The target was a bacterial protein of the glucose-6-phosphate isomerase family.

Target sequence: MSTLYPGKVGDEFIFTRGHIHAVSDRPEIYVRQSGRGVMLMELEDGTVRAEPMTPNSVVYVAPHWIHRSVNVGAEPLITLFCYPADAGQDYAIIERAGGIRDLIVDDGTGGWKQVPNPRYRFRSTATGATE

Starting minibinder sequence: GKIIRLNGATPDLDESDFSEEEIELIVPPENLNLQAFDTLAEREGLEIYNRKAKITFVGSKGNAFVADAEVIYDLKKKELILKMKKRN

Co-folded model of the target and the binder:
């Protein structure tokens, strides 16, 4: 179970650190329990998806996705998650690139939007290369 | 229907898999937060917790699709079952 309290830094909604599974072929399932969230996801090739987590939502995160939860609501985002126990977690992949490729920000209307991360540098230039 | 156990590498699914048959995704107890799911079922007074859901599948190729599903937690077996319904 994960609890992510609401808030923002500037216009960017509060998010979990995020990770990719250390055993790269392991998926994950997120069952939204309460609150409103976004599952922000990135493949190493630069593909990004932002999937809403709203009432009655479940998100299946296939293998190889870097992923993080974002709280876009006014109440705690509570999720139940499950994955193969041997999956592990690699948090450093996000830090090495200066963050995840996109940010989730307040759109000024009570909603949210995706915008490019201005600090993102390394993953798009390092595809197929070591750190 | 097709049964997939979430206990290791999971095959890619695409939208056409859901149009031909129901799919069950089974999460065994070793891959669950049992305390959280047990509490949910016990609060409802049920041996089997069952809720309707919409599952967003985000595939390893970057494609995504939404399926109607039942989220089922069996308190005796300690398994989470996602029954995705055949699409349209």
């Amino acid at each position: 179970m994960s609890t992510l309290y609401p808030g923002k830094v500037g216009d960017e909604f509060i998010f979990t650190r995020g990770h990719i599974h250390a055993v790269s072929d392991r998926p994950e399932i997120y069952v939204r329990q309460s609150g409103r969230g976004v599952m922000l996801m990135e493949l190493e090739d630069g593909t990004v998806r932002a999937e809403p987590m709203t009432p009655n939502s479940v998100v299946y995160v296939a293998p190889h996705w870097i992923h993080r939860s974002v709280n876009v609501g006014a109440e705690p985002l509570i999720t139940l998650f499950c994955y193969p126990a041997d999956a592990g977690q690699d948090y450093a992949i996000i830090e090495r690139a200066g963050g995840i490729r996109d940010l989730i920000v307040d759109d000024g209307t009570g909603g949210w939007k995706q915008v490019p991360n201005p600090r993102y540098r390394f993953r798009s230039t390092a595809t197929g290369a070591t750190e | 229907g097709k049964i997939i156990r979430l206990n290791g590498a999971t095959p890619d699914l695409d939208e056409s898999d859901f149009s031909e048959e129901e799919i069950e995704l089974i999460v065994p107890p070793e891959n669950l937060n049992l305390q959280a799911f047990d509490t949910l079922a016990e609060r409802e007074g049920l041996e089997i917790y069952n809720r309707k859901a919409k599952i967003t599948f985000v595939g390893s190729k970057g494609n995504a699709f939404v399926a109607d599903a039942e989220v089922i937690y069996d308190l005796k077996k300690k398994e989470l079952i996602l029954k995705m319904k055949k699409r349209n």

All structures and changes in binding described here are computational predictions, not experimental observations.

The starting design served as the first template, the design to which each candidate was compared. The first candidate carried N7S/N63V. Binder N7, in a loop, only grazed target P84, and N63, on a strand, had no consistent contact with the target. The candidate ranked worse. S7 still grazed P84 and V63 remained out of contact, so the interface offered no explanation.

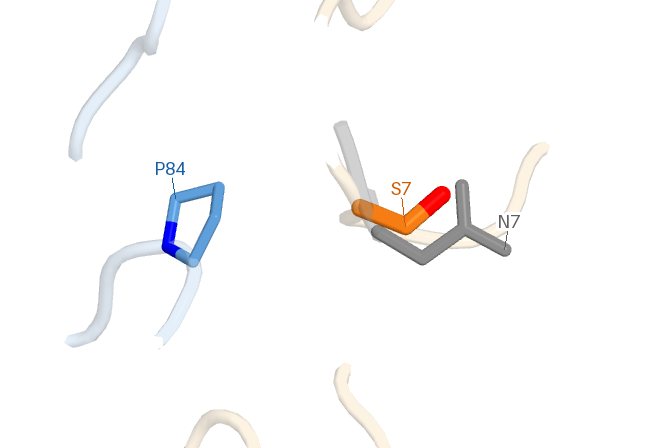
N7S beside target P84, with the old side chain in gray, the new one in orange and the target in blue. Throughout, dashed lines are the polar contacts of just the one model drawn; the description keeps to bonds found in a majority of the models.

A9W/A53L enlarged two binder alanines: A9, in a loop that brushed target D25 and R26, and A53, on a strand lightly touching target N56 and V58. The result was a predicted loss. W9 rested against target D25 and L53 against N56, but the backbone of binder G62 lost its hydrogen bond to target R49. Contact between hydrophobic side chains and these polar residues probably offered little in return.

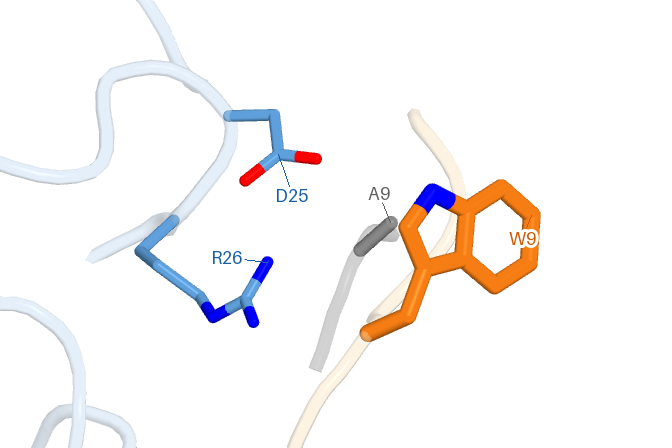
A9W with target D25 and R26.

A53I/A64V placed β-branched side chains on neighboring binder strands. A53 had been at the margin of target N56 and V58, while A64 lay against target R49. This candidate ranked lower, and its position on the target could not be predicted with confidence. The added bulk may have been hard to accommodate, though neither edit could be singled out.

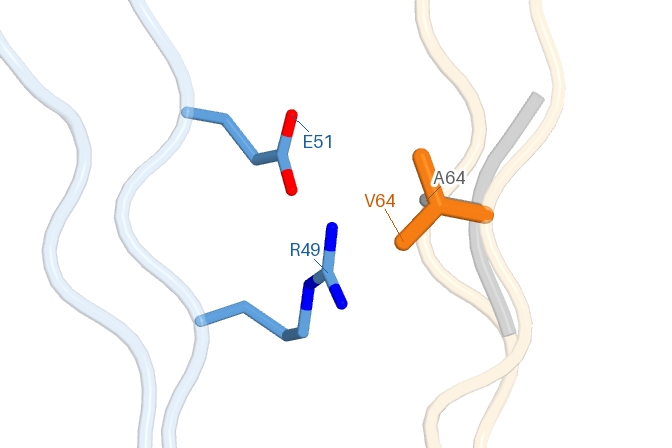
A64V with target R49 and E51.

In A53K/G62Y, lysine replaced the alanine near target N56 and V58, and tyrosine replaced the glycine whose backbone hydrogen-bonded to target R49. The candidate was expected to be a much weaker binder. No reliable binding arrangement emerged. Glycine permits backbone conformations that tyrosine disfavors, so the bond to R49 may have been compromised, but the lysine could also have contributed.

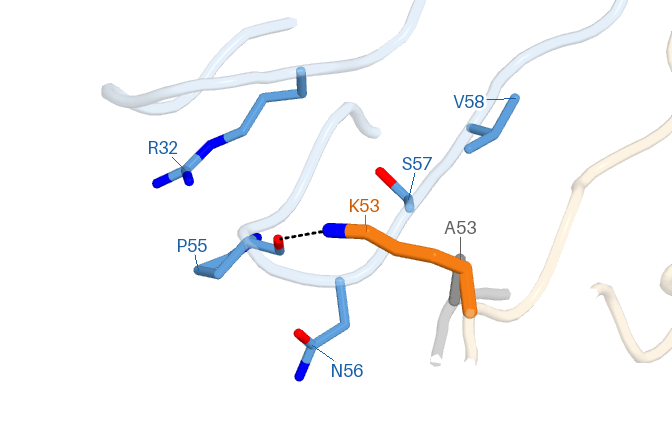
A53K with target R32, N56, S57 and V58.

V71E/L82V altered two hydrophobic strand residues of the binder. V71 had marginal contact with target V58, and L82 sat against target I29. The pair ranked worse. E71 reached V58, but V82 no longer made dependable contact, and binder L6 and F37 lost their packing with target Y83 and L80, respectively. Shortening the leucine plausibly loosened a hydrophobic patch, and a carboxylate was an unfavorable neighbor for valine.

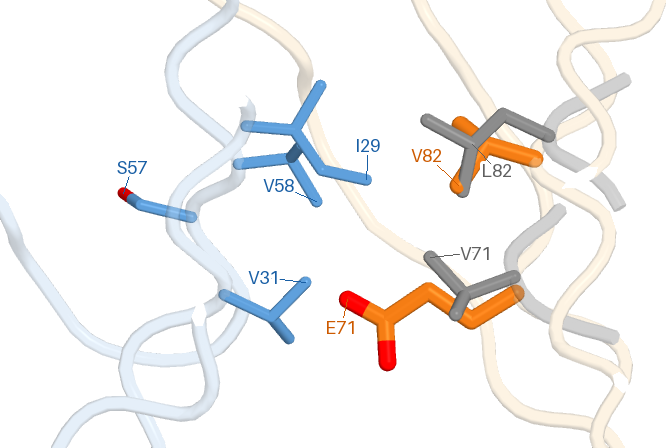
V71E/L82V with target I29, V31, S57 and V58.

N33G/L82A removed the side chain of binder N33, a strand residue that skimmed target M1, and trimmed the leucine touching target I29. A loss was predicted. Neither new residue maintained contact with the target. Both shorter replacements at position 82 had thus failed to reach I29, suggesting that leucine's length mattered, although glycine could also have destabilized the strand at position 33.

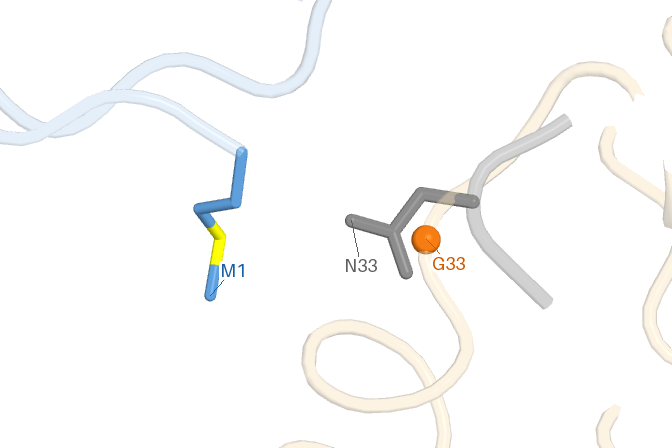
N33G with target M1.

The next candidate was V58I/A64V. Binder V58 nestled among target M41, E51 and W65, with backbone hydrogen bonds to Y60 and A62, and binder A64 lay against target R49. It ranked below the template. Both new residues retained those contacts, but binder T56 lost its packing with target E51, and binder G62 its hydrogen bond to R49. The larger side chains may have wedged this closely fitted region apart.

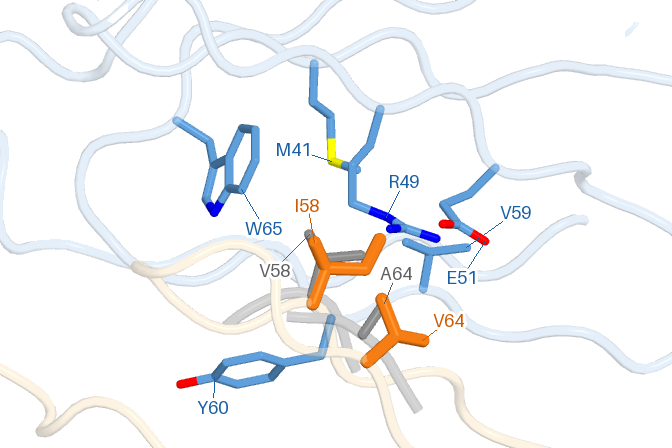
V58I/A64V with target M41, R49, E51, Y60 and W65.

L32F/K54I involved two separate binder strands. L32 contacted target C82, and K54 paired through its backbone with target N56 and V58. The candidate ranked better and became the template. F32 lay against target P27, Y83 and P84, the residues with which binder L6 now lost contact, while I54 preserved the backbone pairing. New hydrogen bonds joined the backbones of binder G8, N31 and N33 to target R26, A85 and Y83, respectively. An aromatic ring suits proline and tyrosine surfaces, and isoleucine favors strand conformations, so either edit could have helped.

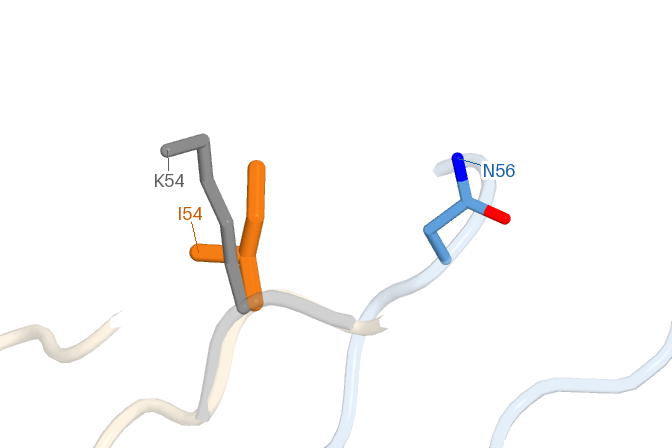
K54I with target N56.

T10N/P11I changed adjacent residues in a binder loop, where T10 leaned on target P27 and P11 had no lasting contact. This gave a predicted gain, and both edits were carried forward. N10 formed a backbone hydrogen bond with target D25, hydrogen-bonded to Y60 and lay against P63. The backbone of I11 also bonded to target Y60. Replacing proline frees a backbone NH and relaxes the chain, which may have helped the loop engage these polar groups.

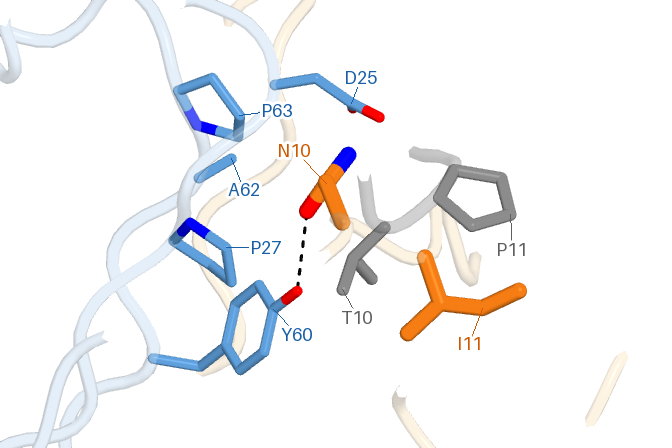
T10N/P11I with target D25, P27, Y60 and P63.

I55W/G59A enlarged two residues of the binder strand that paired with the target. I55 rested on target V58, and the backbone of G59 hydrogen-bonded to target W65. The candidate ranked far lower, and the model could not place it confidently. Tryptophan may have been too bulky beside the paired strands, or position 59 may have had no room for a side chain.

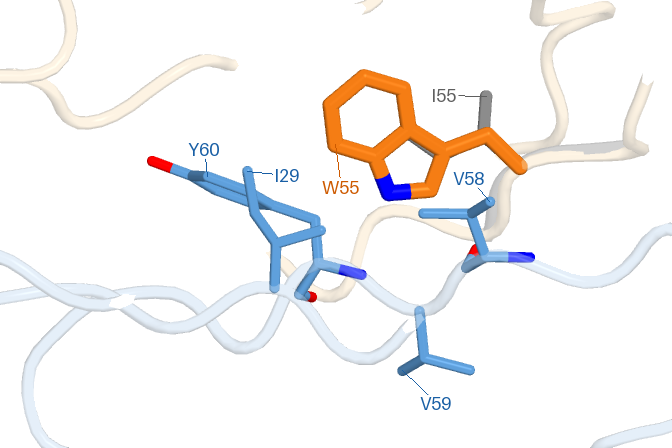
I55W with target I29, V58, V59 and Y60.

A53S/I54D made the same strand more polar. Binder A53 was in slight contact with target N56 and V58, and I54 was bonded to both through its backbone. The candidate was expected to be a weaker binder. S53 pressed against target N56, and binder L40 gained contact with target Q33, but D54 kept only the bond to V58. Aspartate forms strands poorly compared with lysine or isoleucine and may have frayed the pairing.

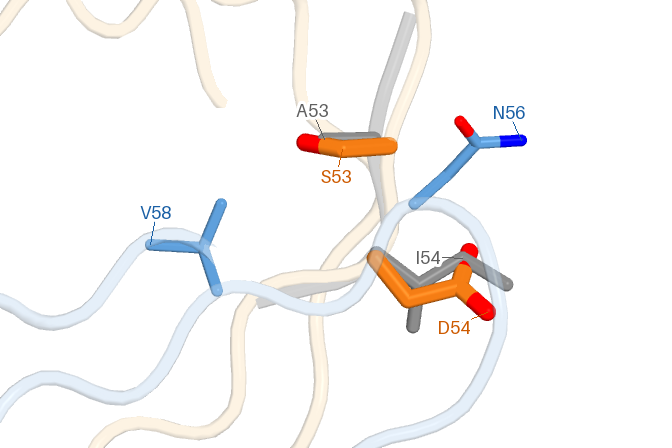
A53S/I54D with target N56 and V58.

I55L/F57G exchanged the isoleucine on target V58 for its isomer and removed the binder ring that lay against target Y60. It ranked worse. The binder shifted, with L55 touching target V58 and Y60 and G57 only skimming E51 and Y60. Binder L6 met target C82, Y83 and P84, but N10 lost its interactions with D25, Y60 and P63. Loss of the ring was a plausible cause, although the leucine could have shared responsibility.

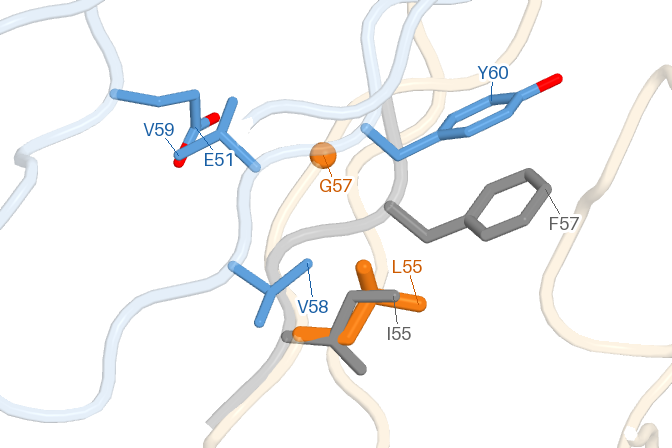
I55L/F57G with target E51, V58, V59 and Y60.

L25M/T56R followed. In this template binder L25 made no regular contact, whereas T56 touched target E51 and paired through its backbone with V58 and Y60. The outcome was a predicted loss. R56 kept the pairing, formed a salt bridge with target E51, and both touched P52 and hydrogen-bonded to its backbone. M25 brushed target Y60, and binder N33 gained a hydrogen bond to Y83. These additions did not explain the result; giving up a strand-favoring threonine or altering the binder's own packing may have outweighed them.

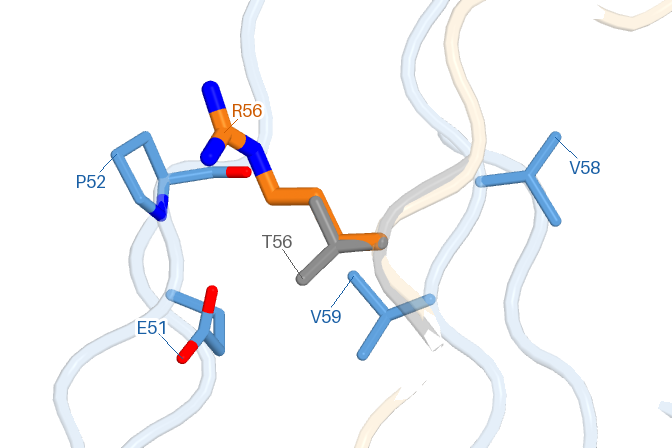
T56R with target E51, P52, V58 and V59.

I55L/A64W again replaced the isoleucine on target V58, now together with the alanine, which in this template only grazed target R49 and E51. The candidate ranked far worse. L55 stayed on V58, W64 lay against R49, and binder N33 bonded to target Y83, but binder N10 lost its hold on D25, Y60 and P63. That loss occurred in both candidates containing I55L, hinting that the β-branched isoleucine helped position the loop. The bulky tryptophan may have added to the penalty.

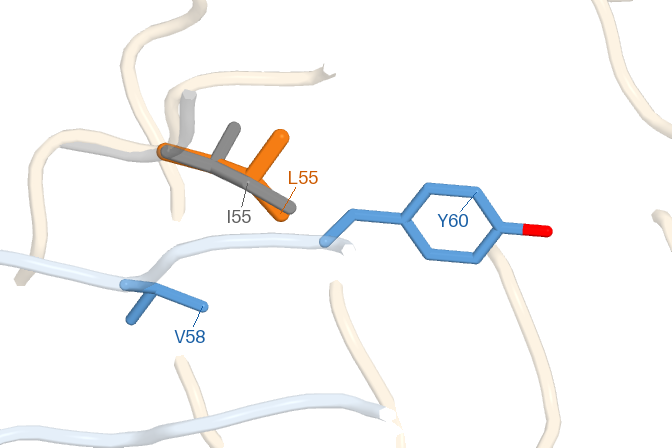
I55L with target V58 and Y60.

A9M/F32M introduced methionine at binder A9, on the fringe of target D25, R26 and P27, and at F32, which covered target P27, Y83 and P84. The ranking was essentially unchanged, and the template was retained. M9 remained peripheral, M32 contacted target C82, Y83 and P84, and binder N33 gained a hydrogen bond to Y83. A long, flexible hydrophobic side chain could apparently stand in for the ring.

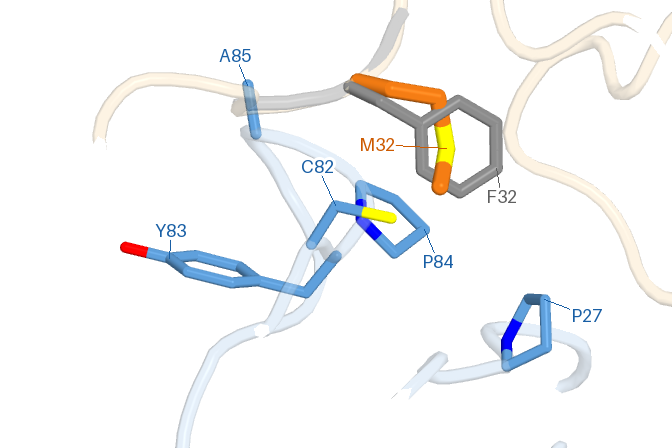
F32M with target P27, C82, Y83 and P84.

Q35E/A36G lay where a binder strand gave way to a loop. Q35 had no persistent contact, and A36 rested against target M1 and L80. The candidate was expected to be a stronger binder and became the template. E35 formed backbone hydrogen bonds with target M1 and F81 and lay against F81, while G36 only brushed M1 and L80. Binder N33 gained a hydrogen bond to target Y83 and contact with A85, and binder V27 met target C82 as F37 left it. Glycine's flexibility may have let the strand pair further along the target, with glutamate's charge perhaps secondary, but the edits were not tested separately.

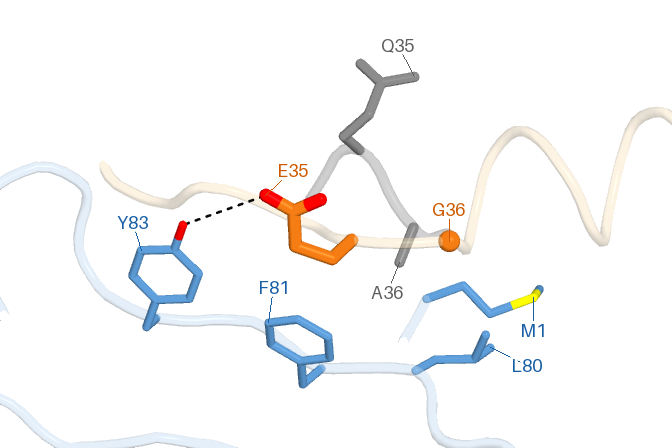
Q35E/A36G with target M1, L80, F81 and Y83.

N31V/K61Y changed two binder loop residues. N31 hydrogen-bonded through its backbone to target A85, and K61 lightly touched target L43. Neither a gain nor a loss was evident, so the template stood. V31 kept the backbone bond and Y61 remained marginal, suggesting that neither side chain contributed much to the interface.

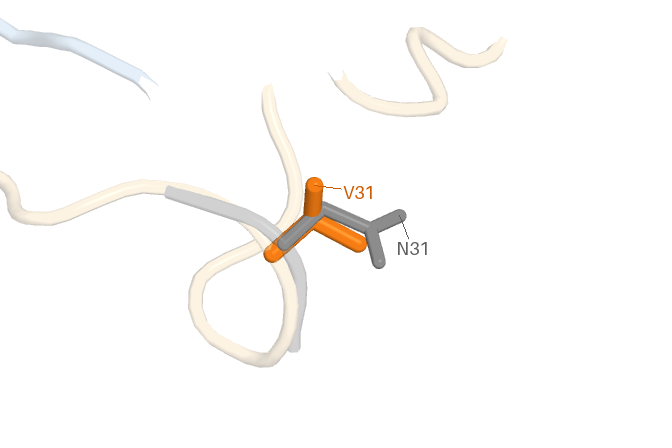
N31V, with no target residue close enough to be drawn.

I11V/N33A shortened two binder side chains. The backbone of I11 bonded to target Y60, while N33 paired with the backbone of target Y83, made a further hydrogen bond to it, and touched both Y83 and A85. The candidate ranked about level with the template and was not adopted. V11 kept its bond. A33 retained the backbone pairing and packing with Y83 but lost the other interactions, which therefore seemed dispensable.

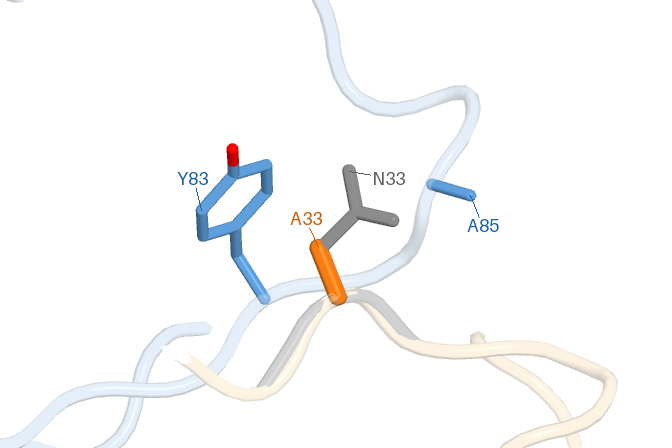
N33A with target Y83 and A85.

F32L/F57I replaced the binder rings lying against target Y83 and P84 and against target Y60, respectively. It ranked lower. L32 touched only P84, and I57 remained on Y60. Unlike methionine, leucine failed to reach Y83, and isoleucine presumably offered Y60 a less extensive surface than phenylalanine. Either could have accounted for the predicted loss.

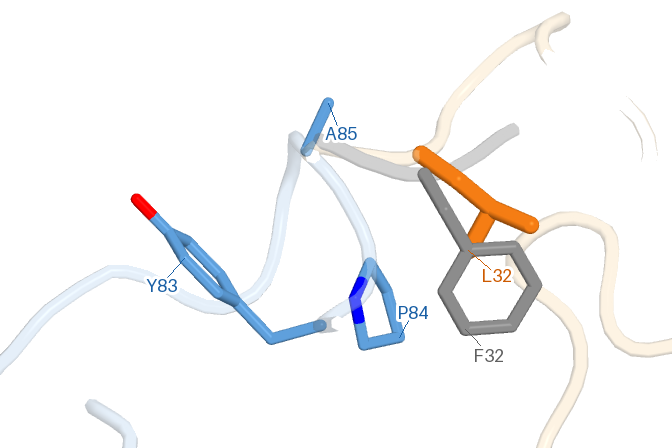
F32L with target Y83, P84 and A85.

The best design overall combined L32F/K54I, T10N/P11I and Q35E/A36G. It ranked far better than the starting design, and its interface was predicted with confidence.

Final sequence: GKIIRLNGANIDLDESDFSEEEIELIVPPENFNLEGFDTLAEREGLEIYNRKAIITFVGSKGNAFVADAEVIYDLKKKELILKMKKRN

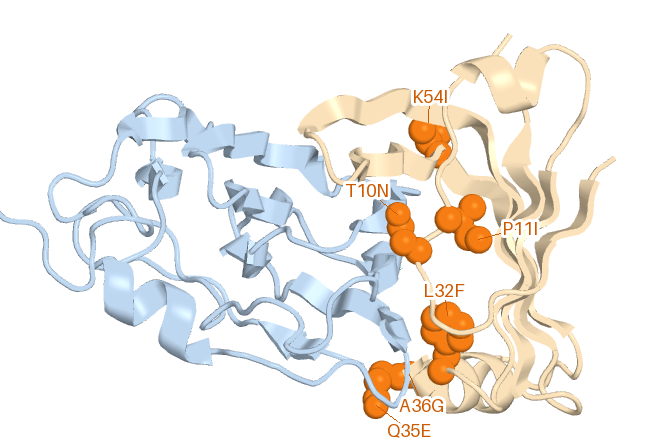
The final complex, with the target in pale blue, the binder in pale orange and side chains that differ from the start as orange spheres.

The predictions favored a binder that paired its backbone with two stretches of this target: binder residues 54–58 with target N56–A62, and binder residues 31–35 with target F81–A85 and M1. Along the first, they favored strand-forming side chains, namely I54, I55 on target V58, T56 beside E51, an aromatic F57 on Y60, and a compact V58 among M41, E51 and W65. Along the second, they favored phenylalanine or methionine at binder position 32, long enough to cover target Y83 and P84, and the E35/G36 pair. Binder N10, followed by isoleucine or valine in place of proline, anchored a loop at target D25, Y60 and P63. Binder L82 and F37 supplied hydrophobic contact with target I29 and with V31, L80 and F81, respectively.

Binder positions 31 and 61 tolerated substitution, as did position 33 with alanine. The predictions disfavored candidates that enlarged binder A53, G59, G62 or A64, shortened L82, replaced I55 or F57, or put aspartate at position 54, although every such edit had been made alongside another. Additional side-chain contacts, even a salt bridge, did not ensure a predicted gain, whereas each improvement came with new hydrogen bonds from the binder's backbone.